# Designing a minibinder for Tetratricopeptide repeat protein 30

The target was Tetratricopeptide repeat protein 30.

Target sequence: MPPRLEEELDPVTLHNQALINMDSNPSDGFAKLQYLLSQNPFPPETFSNLLLLYCKYEYYDLAADVLAENAHLTYKYLTQYLYDYIDALITQQTAPMDAYNKFEAISNEQINELRRLTKRMNEIRDGNDELIIQKTAKAYDDTMAKYMPVLMSQAKIYWDMNNYSQVEKIFRKSVEFCSENDIWKLNVAHTLFMQVSNIGQNCFTIII

Starting binder sequence: SIVRRLRRTFRSPILAYIAAAQQIIQQSDDDDEIEEALNDLIAELEDDDDVDDDDRRLLISILELFIEYARQR

Co-folded model of the target and the binder:
């Protein structure tokens, strides 16, 4: 079928259709996002979504190509965090330890912000200003949403080397922020199971 | 106890407790038996002077998560 009829929909509708249908037809979804990116204007999220989806599907060469071909879009459409994260993911494919160091820089920024927000939440906990409490809690959750993928990516680097003691060290570093997170707890447990030799390595363990 | 025997294989106290939990989960299809045995393991852990406080808290938290998981099965 010629794509012209669907591509004549308004850009936001076409962008949303590409995302909704991505799992069932990835090649079509990517084609729509690439088409939108060639248009002017395009939905503001097109560039970041294309890059993140290429990384999700492990098409890292395509993600790298999109970044290189569209370098002029980076400062306008990517946050510093998102650029650094995607760059580190791409780097991981050929230079895992360089990627680890890139993830570490991102991680340290998030850790510093989490500590600042924890201190602020403790200072306002006894106050009655619900708006400030809600805003600070949201900032903490947003920062955790940036921290967790970076932590898991660092853990994945050593996991792929079968170095489970180093994965354990990475997770222990994060206990300050993650100790009540069930997914984190399961990943810690899984890491410990892998260090237990040969017996039951495949039982009820959740990865990511 | 099972943990004392497993410490001959696993010098880390954490790994010995994790290995014990693994055996408990693998050796039974009865979720009530698993829950009871994991609670017994937690009780043993609470009295184990060889485990530092941070490791004890982490292990208890993991074992309690496994108990919750067994109840949902």
């Amino acid at each position: 079928m010629p794509p012209r009829l669907e591509e004549e929909l308004d850009p936001v509708t076409l962008h949303n259709q590409a995302l909704i249908n991505m799992d069932s037809n990835p090649s079509d979804g990517f084609a729509k996002l690439q088409y939108l990116l060639s248009q002017n204007p395009f939905p503001p999220e097109t560039f970041s979504n294309l890059l993140l989806l290429y990384c999700k599907y492990e098409y890292y060469d395509l993600a790298a190509d999109v970044l290189a071909e569209n370098a002029h879009l980076t400062y306008k459409y990517l946050t510093q965090y998102l650029y650094d994260y995607i760059d580190a993911l791409i780097t991981q494919q050929t230079a895992p330890m360089d990627a680890y160091n890139k993830f570490e820089a991102i991680s340290n920024e998030q850790i510093n912000e989490l500590r600042r927000l924890t201190k602020r939440m403790n200072e306002i906990r006894d106050g009655n200003d619900e708006l400030i409490i809600q805003k600070t809690a949201k900032a903490y959750d947003d920062t955790m949403a940036k921290y967790m993928p970076v932590l898991m990516s660092q853990a994945k680097i050593y996991w792929d080397m079968n170095n489970y003691s180093q994965v354990e060290k990475i997770f222990r570093k994060s206990v300050e922020f993650c100790s009540e997170n069930d997914i984190w707890k399961l990943n810690v447990a899984h890491t410990l199971f892998m260090q237990v030799s040969n017996i039951g390595q495949n039982c009820f363990t959740i990865i990511i | 106890s099972i943990v004392r025997r497993l410490r001959r294989t696993f010098r880390s106290p954490i790994l010995a407790y994790i290995a014990a939990a693994q055996q408990i989960i693998q050796q039974s299809d009865d979720d009530d038996e698993i829950e009871e045995a994991l609670n017994d393991l937690i009780a043993e852990l609470e009295d184990d002077d060889d485990v530092d406080d941070d490791d004890r808290r982490l292990l208890i938290s993991i074992l309690e998560l496994f108990i919750e998981y067994a109840r949902q099965r």

All structures and binding outcomes here were computed, with no experimental measurements behind them.

## The hydrophobic face around target Ala189

The first step put asparagine in place of binder Ile62 and was predicted to destabilize the complex greatly. Isoleucine, on helix 4, had rested against target Ala189, whereas the variant could not be placed reliably on the target. Burying a polar amide against a nonpolar surface was probably costly. The starting design was retained.

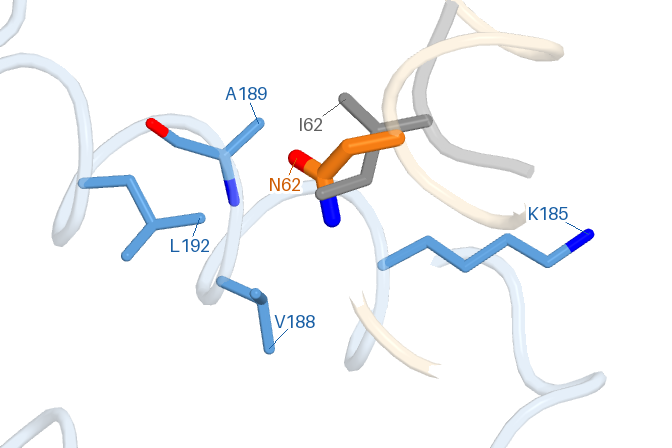
Asparagine in place of binder Ile62 near target Val188 and Ala189, with the old side chain gray, the new one orange and target residues blue. These views use one predicted model apiece and draw its polar contacts as dashes; a bond that most other predictions lack is treated as absent in the text.

Phenylalanine in place of binder Ile18, on helix 2, was expected to enhance affinity greatly. The ring kept isoleucine's contacts with target Leu192, Phe193 and Val196 and also reached Ala189, suggesting that it covered this hydrophobic patch more fully. Elsewhere, binder Ile14 met target Glu168, and binder Asp54 and Arg57 met target Val175. Binder Phe66 left target Ala189 and Phe193, and binder Glu68 no longer lay near the like charge of target Asp182. This became the best design so far.

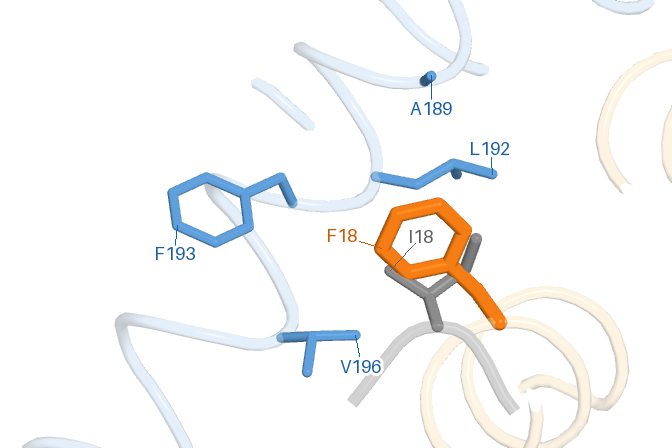
Phenylalanine in place of binder Ile18, with target Ala189, Leu192, Phe193 and Val196.

## Helix 4 along target Ser179 and Lys185

With lysine in place of Arg57 and valine in place of Ile62, the binder outperformed the best design so far in silico. Lys57 lay against target Val175 and Ser179, giving up arginine's hydrogen bonds to Ser179 and the Glu176 backbone. The smaller Val62 kept target Val188 and Ala189 but no longer reached Lys185, and binder Phe66 returned to Ala189. This step alone could not assign the credit, and both edits were carried forward.

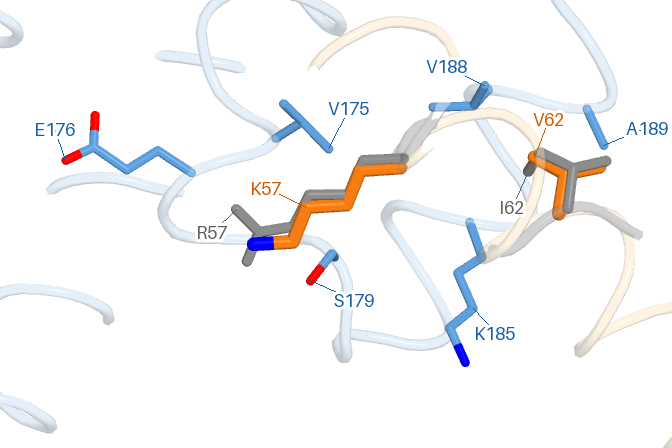
Lysine in place of binder Arg57 and valine in place of Ile62, with target Val175, Ser179, Val188 and Ala189.

Restoring arginine in place of binder Lys57 left predicted affinity about the same. Arginine touched target Val175 and again hydrogen-bonded to the Glu176 backbone, while binder Asp54 reached target Arg172. Since either basic residue served here, the preceding gain probably came from Val62. Lys57 stayed.

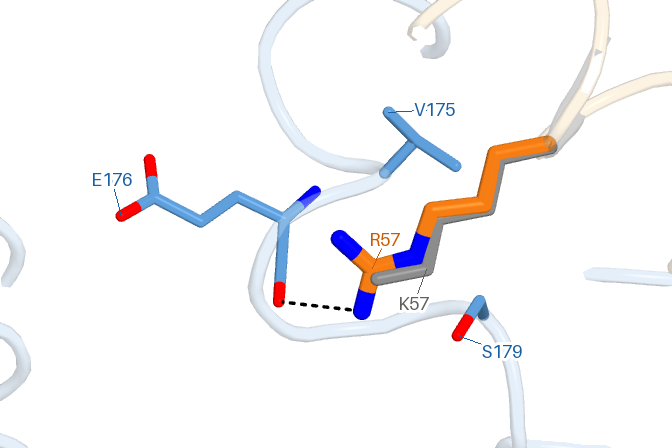
Arginine in place of binder Lys57, beside target Val175, Glu176 and Ser179.

Next came leucine in place of binder Ile14 and tyrosine in place of Leu65, a pair expected to hurt. Leu14 met the same target residues as isoleucine, Glu168 and Leu192. Tyr65 kept target Lys185 but exchanged Leu186 for Asp182. Trading a hydrophobic partner for a charged one may have been the cost, although neither edit was tested alone. Both were dropped.

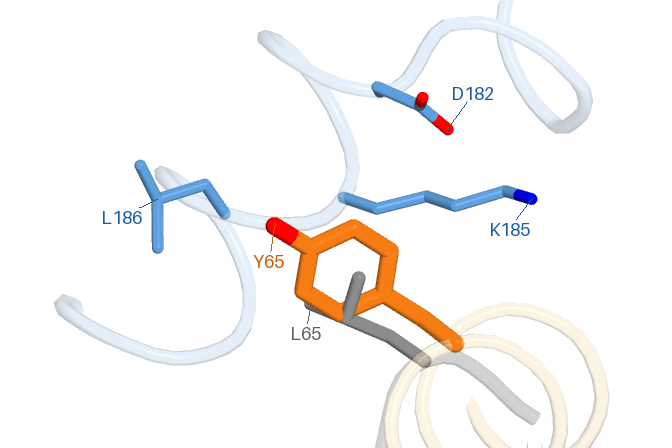
Tyrosine in place of binder Leu65, with target Asp182, Lys185 and Leu186.

Alanine in place of binder Ser61 made little difference in silico. It still sat against target Ser179 and Lys185 but lacked serine's hydrogen bond to the Ser179 backbone. That bond apparently added little, as often happens when water can satisfy the same groups. Serine was kept.

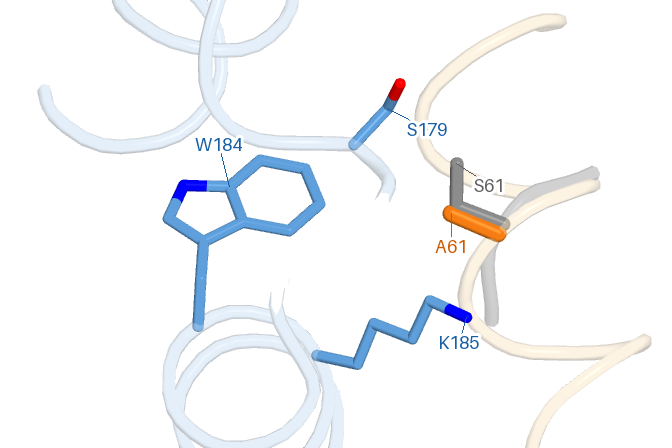
Alanine in place of binder Ser61, near target Ser179, Trp184 and Lys185.

A design with phenylalanine in place of Lys57 and isoleucine in place of Leu65 was expected to be a much weaker binder. Phe57 retained target Val175 and Ser179, but Ile65 held only Lys185 and lost Leu186. Binder Phe66 also lost target Ala189, though binder Asp54 gained target Arg172. Looser packing around position 65 or a ring at the partly polar rim could have been responsible. Neither edit was kept.

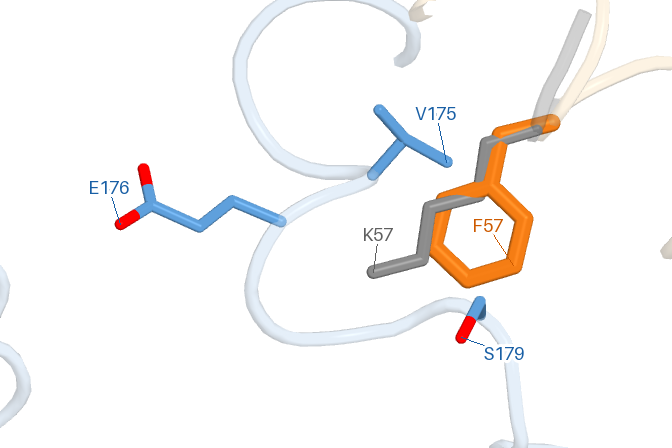
Phenylalanine in place of binder Lys57, beside target Val175, Glu176 and Ser179.

## The central patch and its flanks at target Leu186 and Arg172

Tryptophan in place of binder Phe18, together with proline in place of Leu65, was predicted to destabilize the complex. The larger ring lost target Phe193, and proline made no lasting contact where leucine had met Lys185 and Leu186. Binder Ser61 also parted from target Lys185, and binder Val62 and Phe66 from target Ala189. Proline lacks the backbone hydrogen that a helix needs and may have distorted helix 4, but its effect could not be separated from tryptophan's. The pair was discarded.

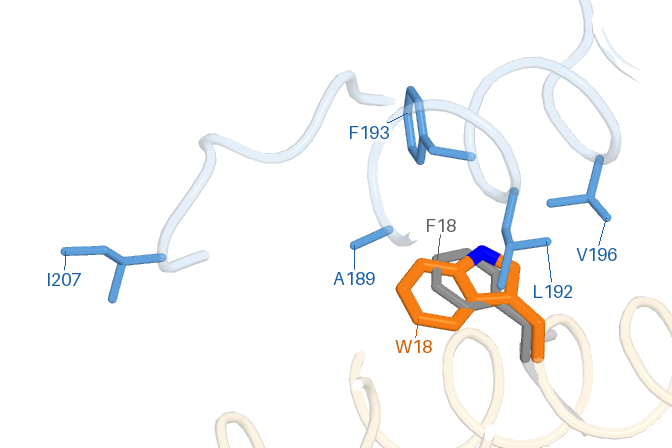
Tryptophan in place of binder Phe18, with target Ala189, Leu192, Phe193 and Val196.

Glutamate in place of binder Asp55 and tryptophan in place of Tyr69 were together expected neither to help nor to hurt. Glu55 preserved the salt bridge to target Arg172 and also lay against that residue, while Trp69 settled on target Leu186, which tyrosine had only grazed. The added contact brought no evident benefit, so the best design so far stood.

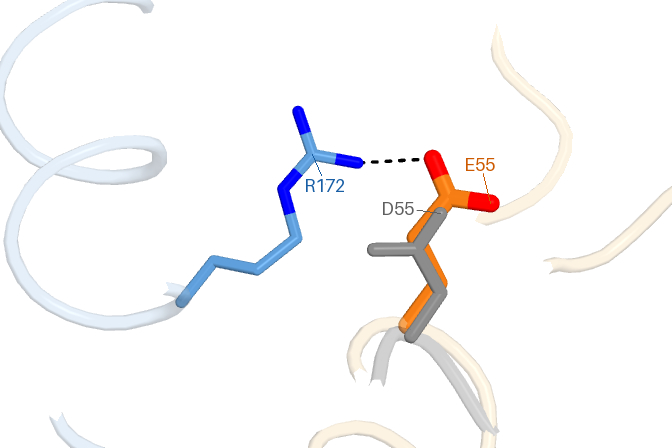
Glutamate in place of binder Asp55, beside target Arg172.

The next step put phenylalanine in place of binder Leu65 and serine in place of Phe66, and predicted stability hardly changed. Phe65 preserved leucine's contacts with target Lys185 and Leu186. Ser66 did not hold target Ala189, and binder Leu15 lost target Val196. Position 65 thus seemed able to accept a ring that still reached Leu186, although the edits might have offset each other. Neither was adopted.

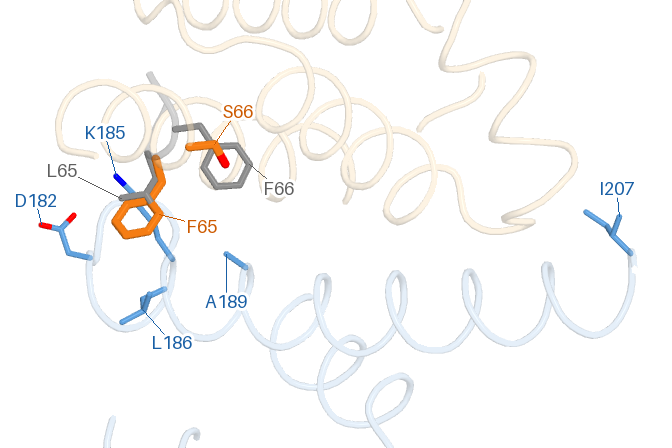
Phenylalanine in place of binder Leu65 and serine in place of Phe66, with target Lys185, Leu186 and Ala189.

With phenylalanine in place of Asp55, the binder underperformed in silico. The salt bridge to target Arg172 gave way to a glancing touch, and new contacts from binder Leu58 to target Phe171 and Val175 did not compensate. Given that glutamate had been tolerated, negative charge was probably what mattered here. Asp55 remained.

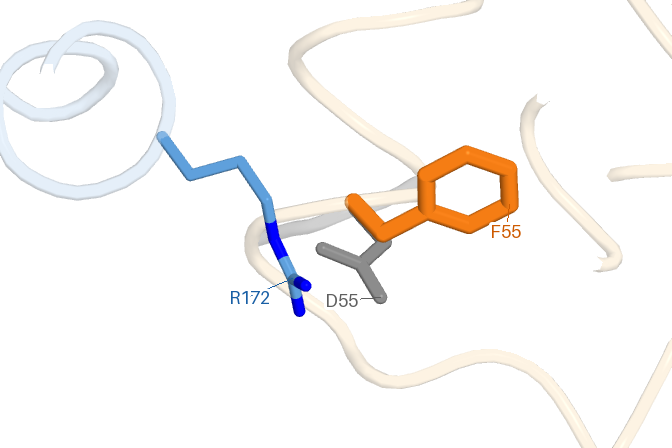
Phenylalanine in place of binder Asp55, beside target Arg172.

Methionine in place of binder Phe18 and tryptophan in place of Ser61 were expected to reduce affinity sharply. No dependable bound arrangement emerged, so there were no new contacts to interpret. Flexible methionine may have covered the patch around target Phe193 poorly, or tryptophan may have been too bulky beside target Ser179 and Lys185. Both edits were set aside.

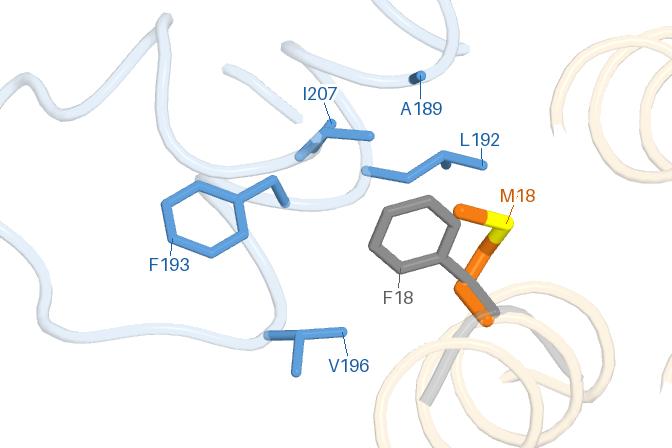
Methionine in place of binder Phe18, laid onto the earlier design's pose, with target Ala189, Leu192, Phe193 and Val196.

## The surface around target Val188 and the periphery

Glutamate in place of binder Leu58 was predicted to destabilize the complex severely. Leucine had nestled against target Arg172, Trp184 and Val188, and without it the binder's position became uncertain. Even with arginine nearby, a carboxylate probably could not repay the cost of shedding water beside tryptophan and valine. Leu58 was retained.

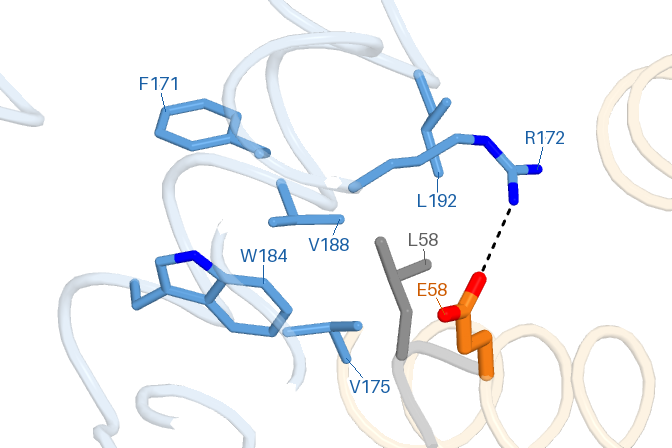
Glutamate in place of binder Leu58, among target Phe171, Arg172, Trp184 and Val188.

A binder carrying methionine in place of Ile14 and leucine in place of Val62 underperformed by a wide margin in silico. Met14 kept target Leu192 but lost Glu168, and Leu62 touched target Lys185 instead of Val188 and Ala189. Binder Asp54 and Lys57 both left target Val175, and Lys57 also left Ser179. The longer leucine may have pushed helix 4 out of position, though methionine could have contributed. The pair was dropped.

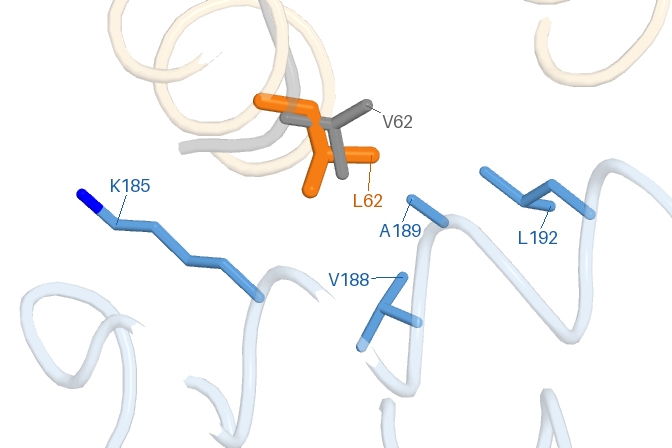
Leucine in place of binder Val62, with target Lys185, Val188, Ala189 and Leu192.

Arginine in place of binder Glu46, on helix 3, was essentially neutral in silico. Neither side chain made persistent contact with the target, which probably explained why reversing the charge mattered so little. Glu46 stayed.

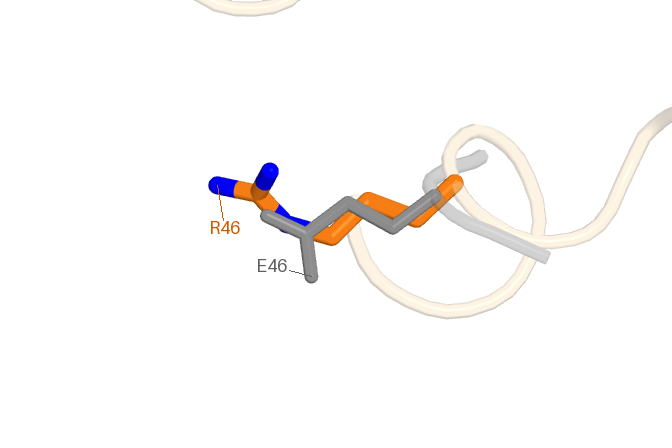
Arginine in place of binder Glu46, with no target residue close enough to be drawn.

Leucine in place of binder Phe66 left expected affinity about level. The ring's contact with target Ala189 disappeared, as it had with serine, suggesting that this contact was dispensable. The edit was not carried forward.

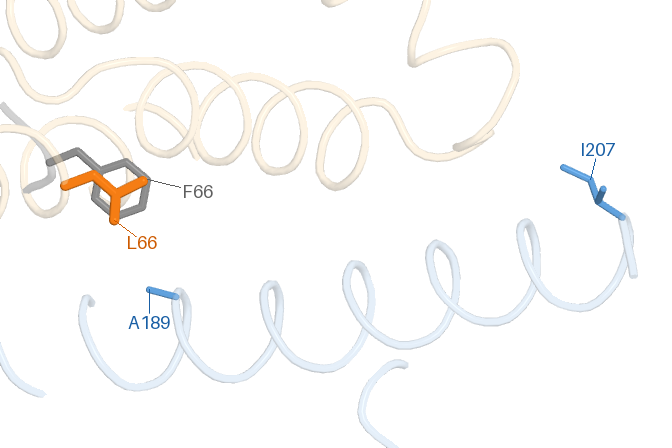
Leucine in place of binder Phe66, near target Ala189 and Ile207.

Tyrosine in place of binder Leu58, combined with glutamate in place of Leu65, was expected to hurt greatly. The leucines had covered target Trp184, Val188 and Leu186, among others, and the variant found no well-defined placement. Crowding at position 58 and charge at position 65 were both plausible causes. Neither edit was kept.

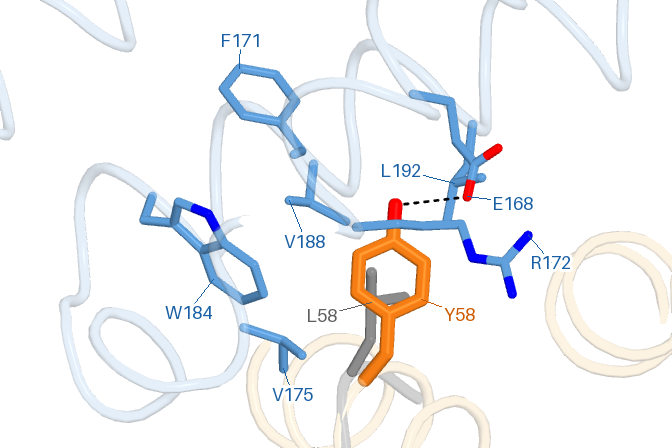
Tyrosine in place of binder Leu58, among target Phe171, Arg172, Trp184 and Val188.

## The interface as a whole

The best design overall carried phenylalanine in place of Ile18, lysine in place of Arg57 and valine in place of Ile62. It was expected to be a much stronger binder than the start, and its interface was modelled with confidence.

Final binder sequence: SIVRRLRRTFRSPILAYFAAAQQIIQQSDDDDEIEEALNDLIAELEDDDDVDDDDRKLLISVLELFIEYARQR

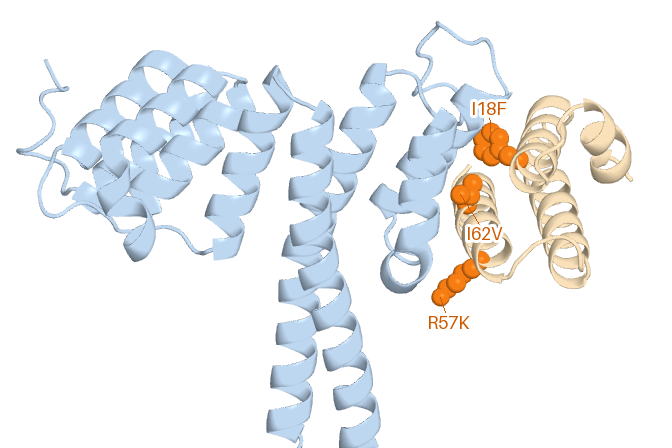
The final complex, with the target pale blue, the binder pale orange and side chains that differ from the start as orange spheres.

The predictions favored a binder that laid helices 2 and 4 across the target's hydrophobic face. Phenylalanine was preferred at binder position 18, spanning target Ala189, Leu192, Phe193 and Val196, with binder Phe10, Ile14, Leu15, Ala19 and Gln22 around it. On helix 4, they favored leucine at 58 against target Trp184 and Val188, compact valine at 62 over Val188 and Ala189, and a hydrophobic residue at 65 that reached Leu186. At the rim, they favored an acid at binder position 55 facing target Arg172, and accepted lysine or arginine at 57 and serine or alanine at 61. Binder positions 46 and 66 tolerated the changes tried.

The clearest things to avoid in the binder were polar or charged groups at 58 and 62 and loss of the acid at 55. Paired edits argued, less conclusively, against extra bulk at 58, 61 and 62, proline within helix 4, and replacing Phe18.